# Fitting a helical minibinder to a cysteine dioxygenase

The target is a cysteine dioxygenase from an Acidimicrobiaceae bacterium, and the sequence used here may be just one domain of the protein.

Target sequence: MFYRFNNLKKKIPFPFIDIYFFKWNELKPTGIHNHAKNGCYVFLLKGKIKEDIYNNSLKRINTNVYHSPSISYMNDKIGYHCIQPLKKSISIHIYHPKDHQTKYFINNK

The site lies mostly on beta strands. These carry hydrophobic and aromatic residues such as Ile19, Tyr41, Phe43, Leu45, Ile90 and Ile94, along with the polar Lys23, Lys46 and His96. Loops contribute Phe16, Ile17 and Pro69.

The binder is a miniprotein of 66 residues with three helices.

Starting sequence: NELSKEFSKEEKEIYRKELKRLKKKRRKTIKEIKKAIGDKERFEALMHLKMAVSTSIMAIEIVLAN

Predicted complex (target, then binder):
Amino acid sequence: MFYRFNNLKKKIPFPFIDIYFFKWNELKPTGIHNHAKNGCYVFLLKGKIKEDIYNNSLKRINTNVYHSPSISYMNDKIGYHCIQPLKKSISIHIYHPKDHQTKYFINNK
Amino acid sequence: NELSKEFSKEEKEIYRKELKRLKKKRRKTIKEIKKAIGDKERFEALMHLKMAVSTSIMAIEIVLAN
């Protein structure tokens, strides 16, 4: 439910891919989630984000910090991730193929 | 547009420079794709790079649009 916590997500119609603009007004993590079949590209247009990467057992295996401008890529072979904005940020997210339904995972540890 | 309003004049100028660099990168990537015909792994990686660069160009053009 990250999109209901004052974050703005806008889908731009486009053939074969989904393009979303995210406005990160709150500094809350997204939760651990998966990606589209062919992955997700993230272009950070403004701000600063932290990305925690998790394996299939939901253990954190890496942490990255990105400053604008930057582009990064994630797919389910690399792992799952959790994004936490470190300041107010704006990003574009590109998914392939279209209509990926994001699945969220709860890490009890 | 609404997204464009989130960026200052100074930030838009940074993105005009970035747009020029990305368009040059797209041209170079297309040339490398042509050379990678027959190398499946390299060809697929370059196609993914082209997709990332092209979508970034589109996003910046939306930011810069009036």

Each trial alters the working design, meaning the best design so far, and is compared with it. All structures and binding effects described here come from computation, not from measurement.

## The ends of the binder and the start of helix 2

Trial 1 makes the change Glu11Ile in the binder's helix 2, replacing an acid with a branched hydrocarbon. The starting design has no reliable placement on the target, so Glu11 has no assignable partner. The variant is predicted to bind more weakly. Its placement is also uncertain, which leaves no contacts to explain the loss.

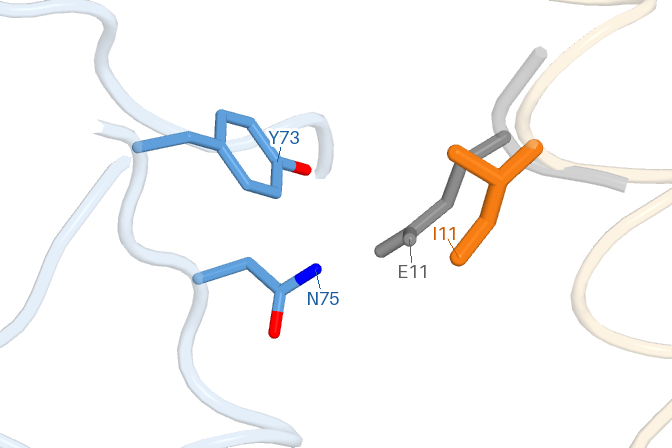
Glu11Ile, with the earlier binder laid onto the variant's pose, showing the old side chain in gray, the new one in orange and target Tyr73 and Asn75 in blue. Here and below, any dashes link polar atoms that lie close in one sampled model; a bond that most other predictions lack is treated as absent in the text.

Trial 2 replaces the same glutamate with a small polar residue, Glu11Thr. Predicted affinity decreases, and the binder still has no clear position. Since both a nonpolar and a polar replacement do worse, the charge or reach of glutamate may matter. Both replacements also branch at the beta carbon, which tends to destabilize a helix.

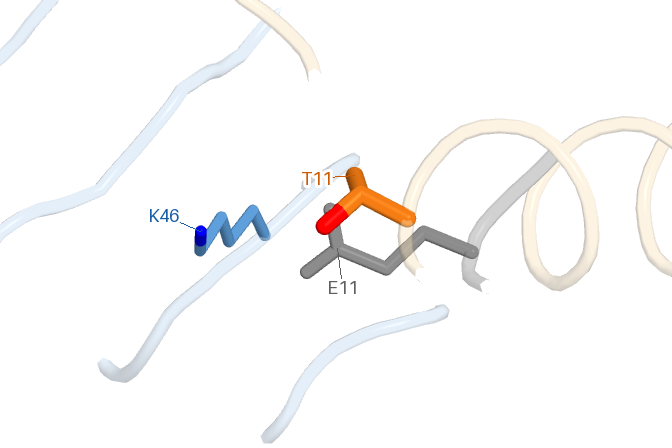
Glu11Thr on the binder, shown with target Lys46.

In trial 3, Glu6Met puts a flexible, nonpolar side chain in helix 1, in place of a glutamate whose contacts are unknown. The variant underperforms in silico. Without a dependable model of the complex, the cause remains open.

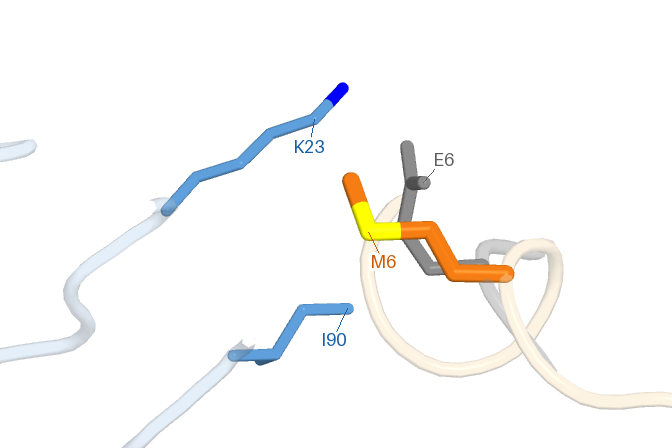
Glu6Met on the binder, with target Lys23 and Ile90.

Trial 4, Phe7Tyr, adds a hydroxyl to a ring in the binder loop after helix 1, again with no established partner. Computed binding goes down. The pose remains unresolved and offers no explanation.

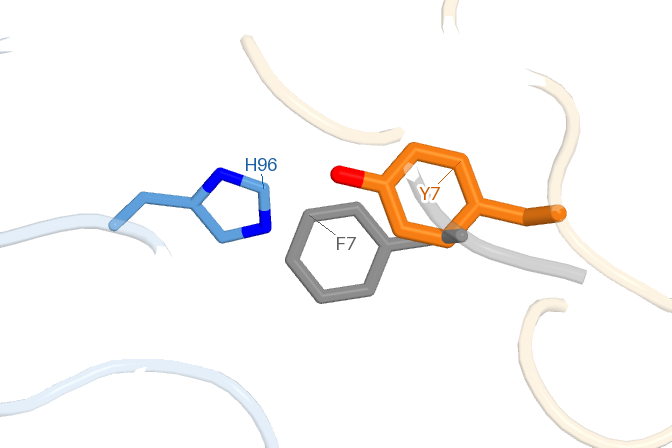
Phe7Tyr and target His96, with the earlier binder laid onto the variant's pose.

Trial 5 moves to the binder's C-terminal tail, where Ala65Ser adds a hydroxyl to another residue without known contacts. Predicted affinity is essentially unchanged. No clear pose emerges, and the starting sequence remains the working design.

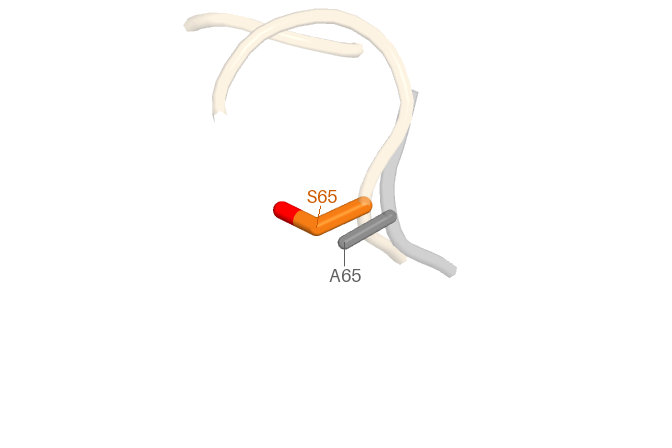
Ala65Ser on the binder, with no target residue near enough to be drawn.

Trial 6 makes Tyr15Ile in helix 2, exchanging a large aromatic residue, whose contacts cannot be assigned, for a smaller aliphatic one. The variant is predicted to bind far more tightly. The binder now takes a well-defined position, with Ile15 resting against target Ile90. Pairing two isoleucines buries nonpolar surface, and removing the bulky tyrosine may also let the helix approach the strands. This variant becomes the working design.

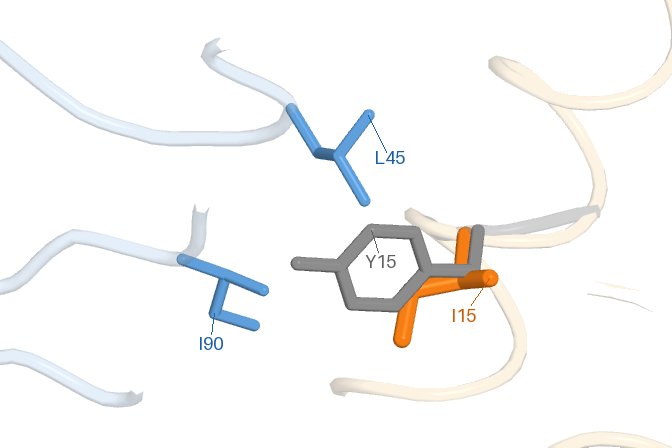
Tyr15Ile with target Leu45 and Ile90, the earlier binder being laid onto the variant's pose.

## Helices 2 and 3 across the strands

Trial 7 combines Arg21Tyr in helix 2 with Ala59Ile in helix 3. Beforehand, binder Arg21 lies against target Pro69, and binder Ala59 against target Phe21. The pair is expected to reduce affinity.

Yet the contacts spread. Tyr21 touches target Pro69 and Ile71, Ile59 meets target Ile12, Ile19 and Phe21, and binder Glu18 now reaches Pro69. More contact need not mean a better fit: the larger residue at 59 may crowd the interface, although its effect cannot be separated from that of Arg21Tyr. Neither change is kept.

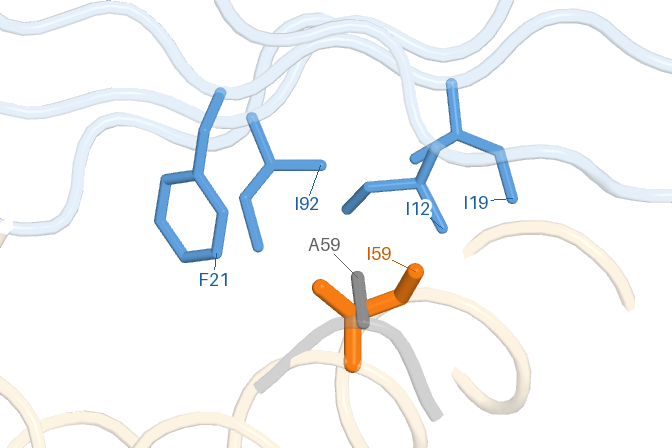
Ala59Ile on the binder, among target Ile12, Ile19, Phe21 and Ile92.

Trial 8 makes His48Phe in helix 3, where the histidine leans on target Tyr41. Predicted affinity increases. Phe48 retains that contact and also meets target Asn38, Gly39, Tyr73 and His96. Along the helix, binder Ala52 picks up target Ile94, while binder Thr55 leaves Ile94 for target Phe14 and Ile17.

A phenyl ring probably suits this partly aromatic patch because, unlike histidine, it has no nitrogens that need hydrogen-bond partners when buried. Target Gly39, lacking a side chain, may also let the ring come close. Phe48 is carried forward.

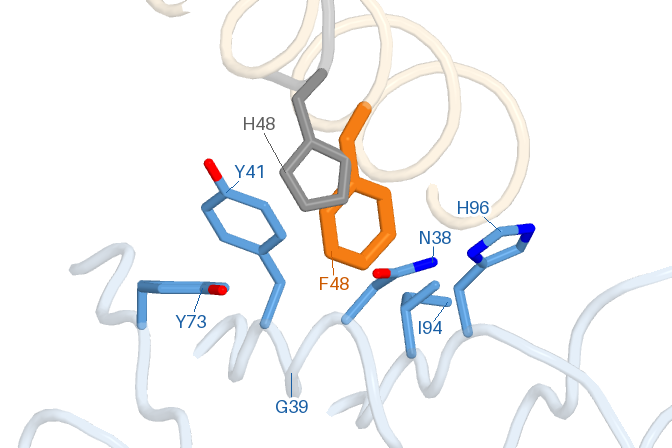
His48Phe on the binder, with target Asn38, Gly39, Tyr41, Tyr73, Ile94 and His96.

Trial 9 makes two nonpolar binder positions polar, through Ile15Gln and Leu49Lys. In the working design, Ile15 touches target Ile90 and Leu49 touches target Tyr41. The double variant outperforms it in silico.

The binder shifts on the target. Gln15 forms a hydrogen bond to the backbone of target Leu45 and lies against Pro69, while Lys49 keeps the contact with Tyr41, plausibly through its hydrocarbon stem. Helix 1 changes partners too. Binder Leu3 moves from target Lys10 to Leu45. Binder Glu6 gives up its contact with target Leu8 and a backbone hydrogen bond to Lys23, gaining a salt bridge with Lys23 and a backbone hydrogen bond to Lys46.

These polar links may account for the gain, but neither change can be credited alone. Both enter the working design.

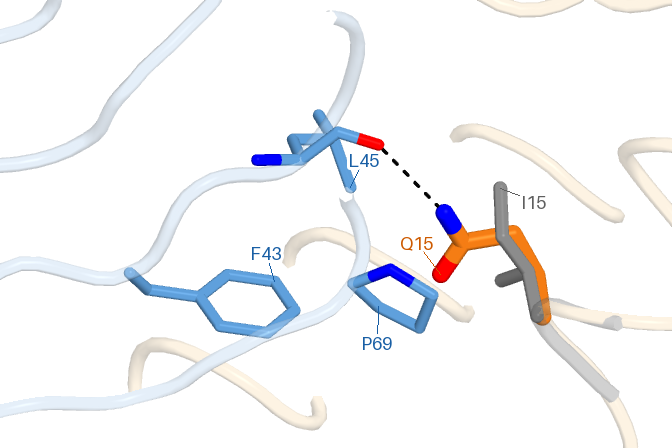
Ile15Gln with target Phe43, Leu45 and Pro69, the earlier binder being laid onto the variant's pose.

## The rim near target Pro69 and Leu45

Trial 10 makes Glu18Met at a binder position that touches target Pro69. Computed binding stays about level. Met18 keeps Pro69 and extends to target Phe43 and Ser70, but the extra packing brings no clear benefit, perhaps because restraining a flexible side chain offsets it. Glu18 stays.

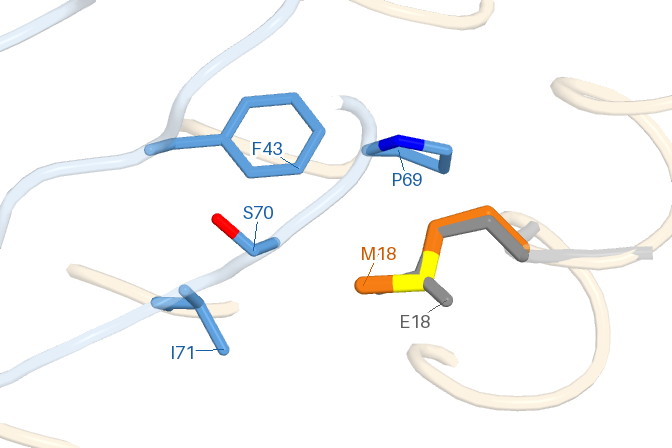
Glu18Met on the binder, with target Phe43, Pro69, Ser70 and Ile71.

In trial 11, Leu3Val shortens a helix 1 side chain that rests on target Leu45. The variant is predicted to bind about as tightly as the working design. Val3 makes no consistent contact with the target, while binder Ala59 gains one with target Phe43. Either the contact from Leu3 contributes little or the adjustment elsewhere compensates. The change is not adopted.

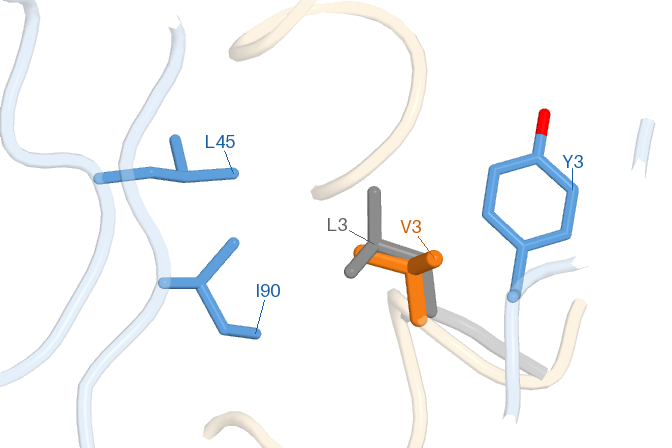
Leu3Val on the binder, with target Tyr3, Leu45 and Ile90.

## The face of helix 3 and its neighbors on helix 2

Trial 12 pairs Thr55Ile with Ala59Arg. In the current pose, binder Thr55 sits against target Ile19 and Ile94, and binder Ala59 against target Leu45. Predicted affinity decreases sharply, and the binder can no longer be placed reliably. A long, charged arginine facing nonpolar strands is a plausible cause, though the added bulk at 55 could contribute. Both changes are discarded.

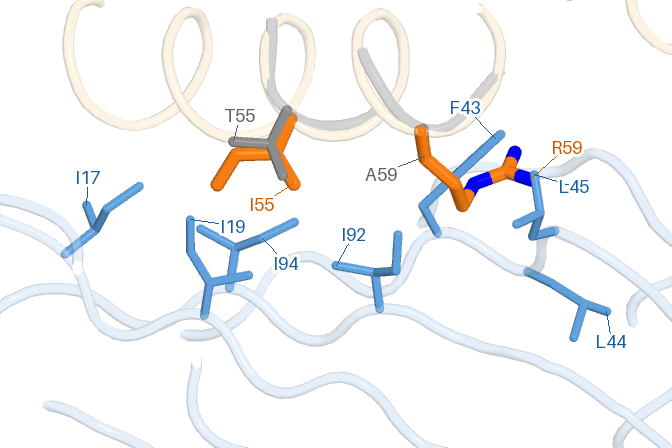
Thr55Ile and Ala59Arg, laid onto the earlier design's pose, with target Ile17, Ile19, Phe43, Leu44, Leu45, Ile92 and Ile94.

Trial 13, Val53Phe, enlarges a binder residue that only grazes target Ile71. The two designs perform alike in silico. Phe53 makes fuller contact with Ile71, which suggests a position at the edge of the interface, with room for a ring but little to gain from it. The working design keeps valine.

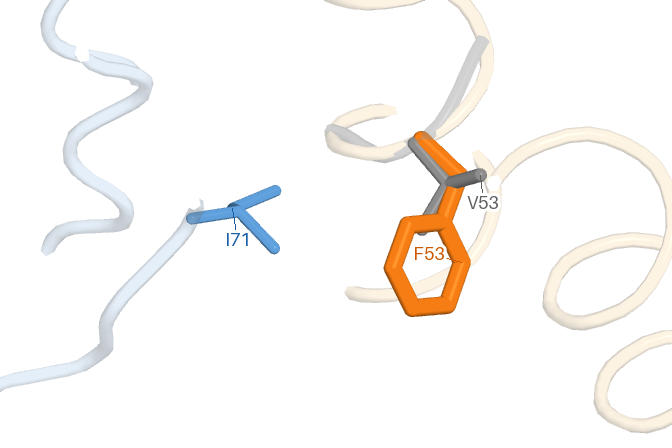
Val53Phe on the binder, beside target Ile71.

Trial 14 makes Ala59Ser and Ile60Leu, at binder positions that touch target Leu45 and Phe43, respectively. Together they are expected to leave affinity much the same. Leu60 still meets Phe43, and Ser59 only brushes target Phe43, Leu45 and Ile92. Keeping roughly the same sizes probably makes the pair tolerable. Binder Gln15 also loses its hydrogen bond to Leu45 and its contact with target Pro69, so those interactions may be dispensable. Neither change is carried forward.

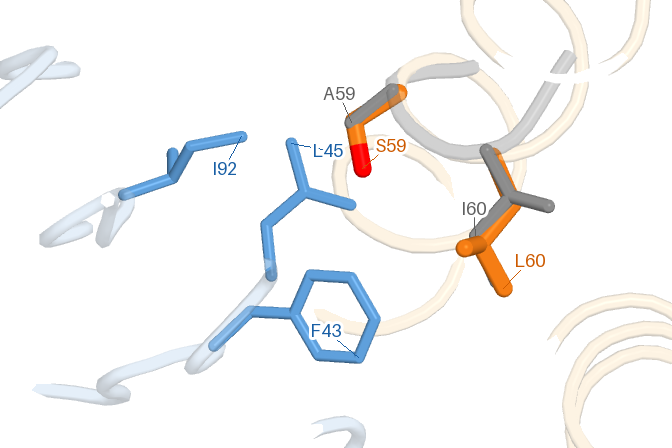
Ala59Ser and Ile60Leu on the binder, with target Phe43, Leu45 and Ile92.

Trial 15 combines Glu44Leu and Ala52Tyr. Binder Glu44 lies against target His96, and binder Ala52 against target Tyr41 and Ile94. Computed binding goes down steeply, and no trustworthy pose remains. An alanine in contact with the target implies a close approach of the helix, so tyrosine probably lacks room. The loss of Glu44 may matter as well, and the pair is dropped.

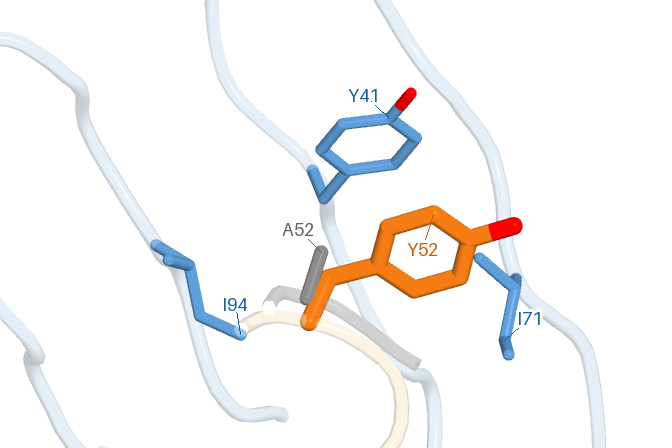
Ala52Tyr on the binder, with target Tyr41, Ile71 and Ile94.

Trial 16 returns to helix 2 with Gln15His. The glutamine hydrogen-bonds to the backbone of target Leu45 and touches Pro69. Predicted affinity hardly moves. His15 preserves both interactions and also packs against Leu45, while binder Leu3 loses its contact there. Histidine seems able to fill the same role, as a hydrogen-bonding residue of similar reach. Gln15 is retained.

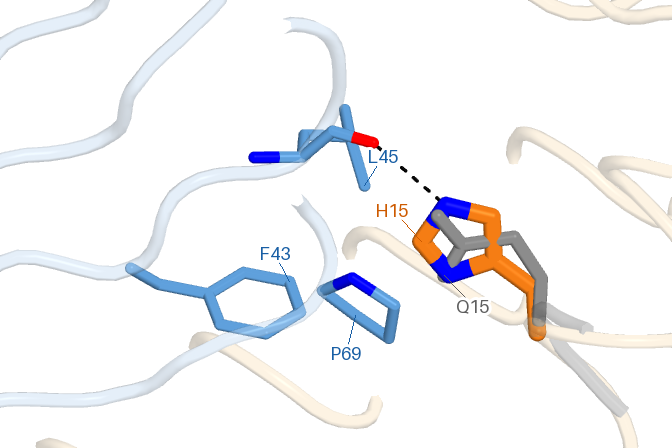
Gln15His on the binder, with target Phe43, Leu45 and Pro69.

Trial 17 makes the single change Ala59Tyr, where the binder's methyl group meets target Leu45. This variant is predicted to bind far more weakly, and its position on the target becomes uncertain. Here the loss belongs to position 59 alone. Limited space is the likely reason, and it fits the earlier pairs: the one containing serine is tolerated, whereas those containing isoleucine or arginine are not. Alanine stays.

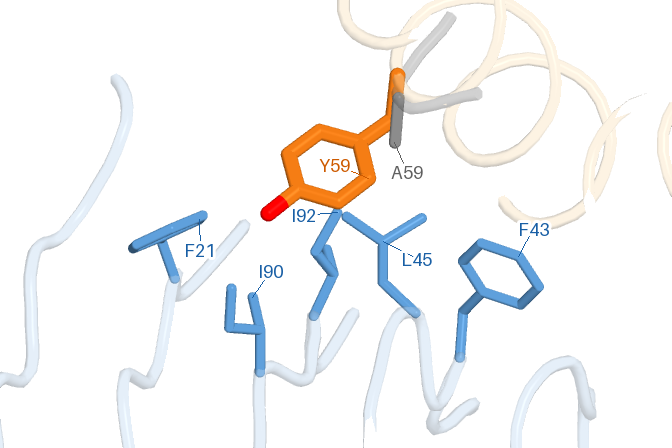
Ala59Tyr, laid onto the earlier design's pose, with target Phe21, Phe43, Leu45, Ile90 and Ile92.

Trial 18 makes Glu18Ile, replacing the binder glutamate that rests on target Pro69. The variant underperforms in silico. Ile18 still touches Pro69, and binder Glu6 gains a contact with target Ile90, so the contacts do not explain the decline. Because methionine is tolerated here, beta branching within the helix is a likelier cause than loss of charge. The change is not kept.

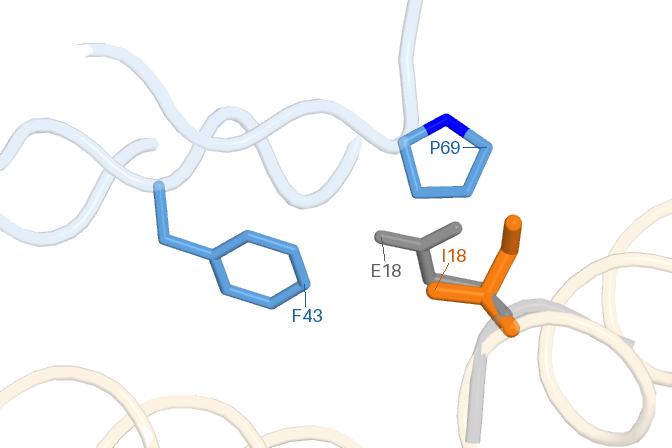
Glu18Ile on the binder, with target Phe43 and Pro69.

## The interface as a whole

The best design overall is the one from trial 9. It differs from the start by Tyr15Gln, His48Phe and Leu49Lys, has a confidently modelled interface, and is predicted to bind far more tightly than the starting design.

Final sequence: NELSKEFSKEEKEIQRKELKRLKKKRRKTIKEIKKAIGDKERFEALMFKKMAVSTSIMAIEIVLAN

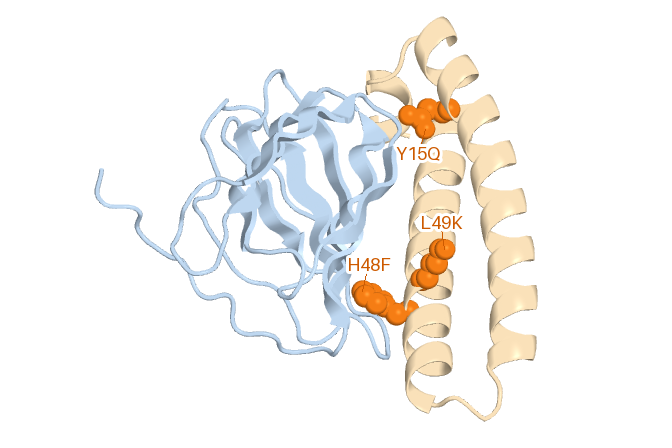
The whole final complex, with the target in pale blue, the binder in pale orange and the side chains that differ from the start as orange spheres.

The predictions favor a binder that lays helix 3 closely along the target's nonpolar strands. At binder position 48 they prefer phenylalanine to histidine, set among target Ile17, Asn38, Gly39, Tyr41, Ile94, Tyr95 and His96. Nearby, binder Glu44 meets target His96, Lys49 meets Tyr41, and Met51 covers Phe16 and Ile17. Binder Ala52, Thr55, Ser56 and Ala59 form a face of small side chains, with the clearest evidence for smallness at 59. Around them, nonpolar binder residues complete the packing, with Leu22 and Ile60 on target Phe43, and Leu3, Phe7 and Val63 on target Leu45.

At the rim, the models favor a medium-sized residue at binder position 15, where glutamine or histidine can reach the backbone of target Leu45. Binder Ile14 and Glu18 lie alongside it on target Pro69. Glutamate is preferred at binder positions 6 and 11, which in the final model form salt bridges with target Lys23 and Lys46, respectively.

The predictions argue against tyrosine at binder position 15, beta-branched residues at 11 and 18, and bulky side chains at 59 and probably 52. Extra nonpolar contact at 18 or 53 offers little. They favor an aromatic ring at 48, small side chains where helix 3 comes closest, and polar partners along the rim.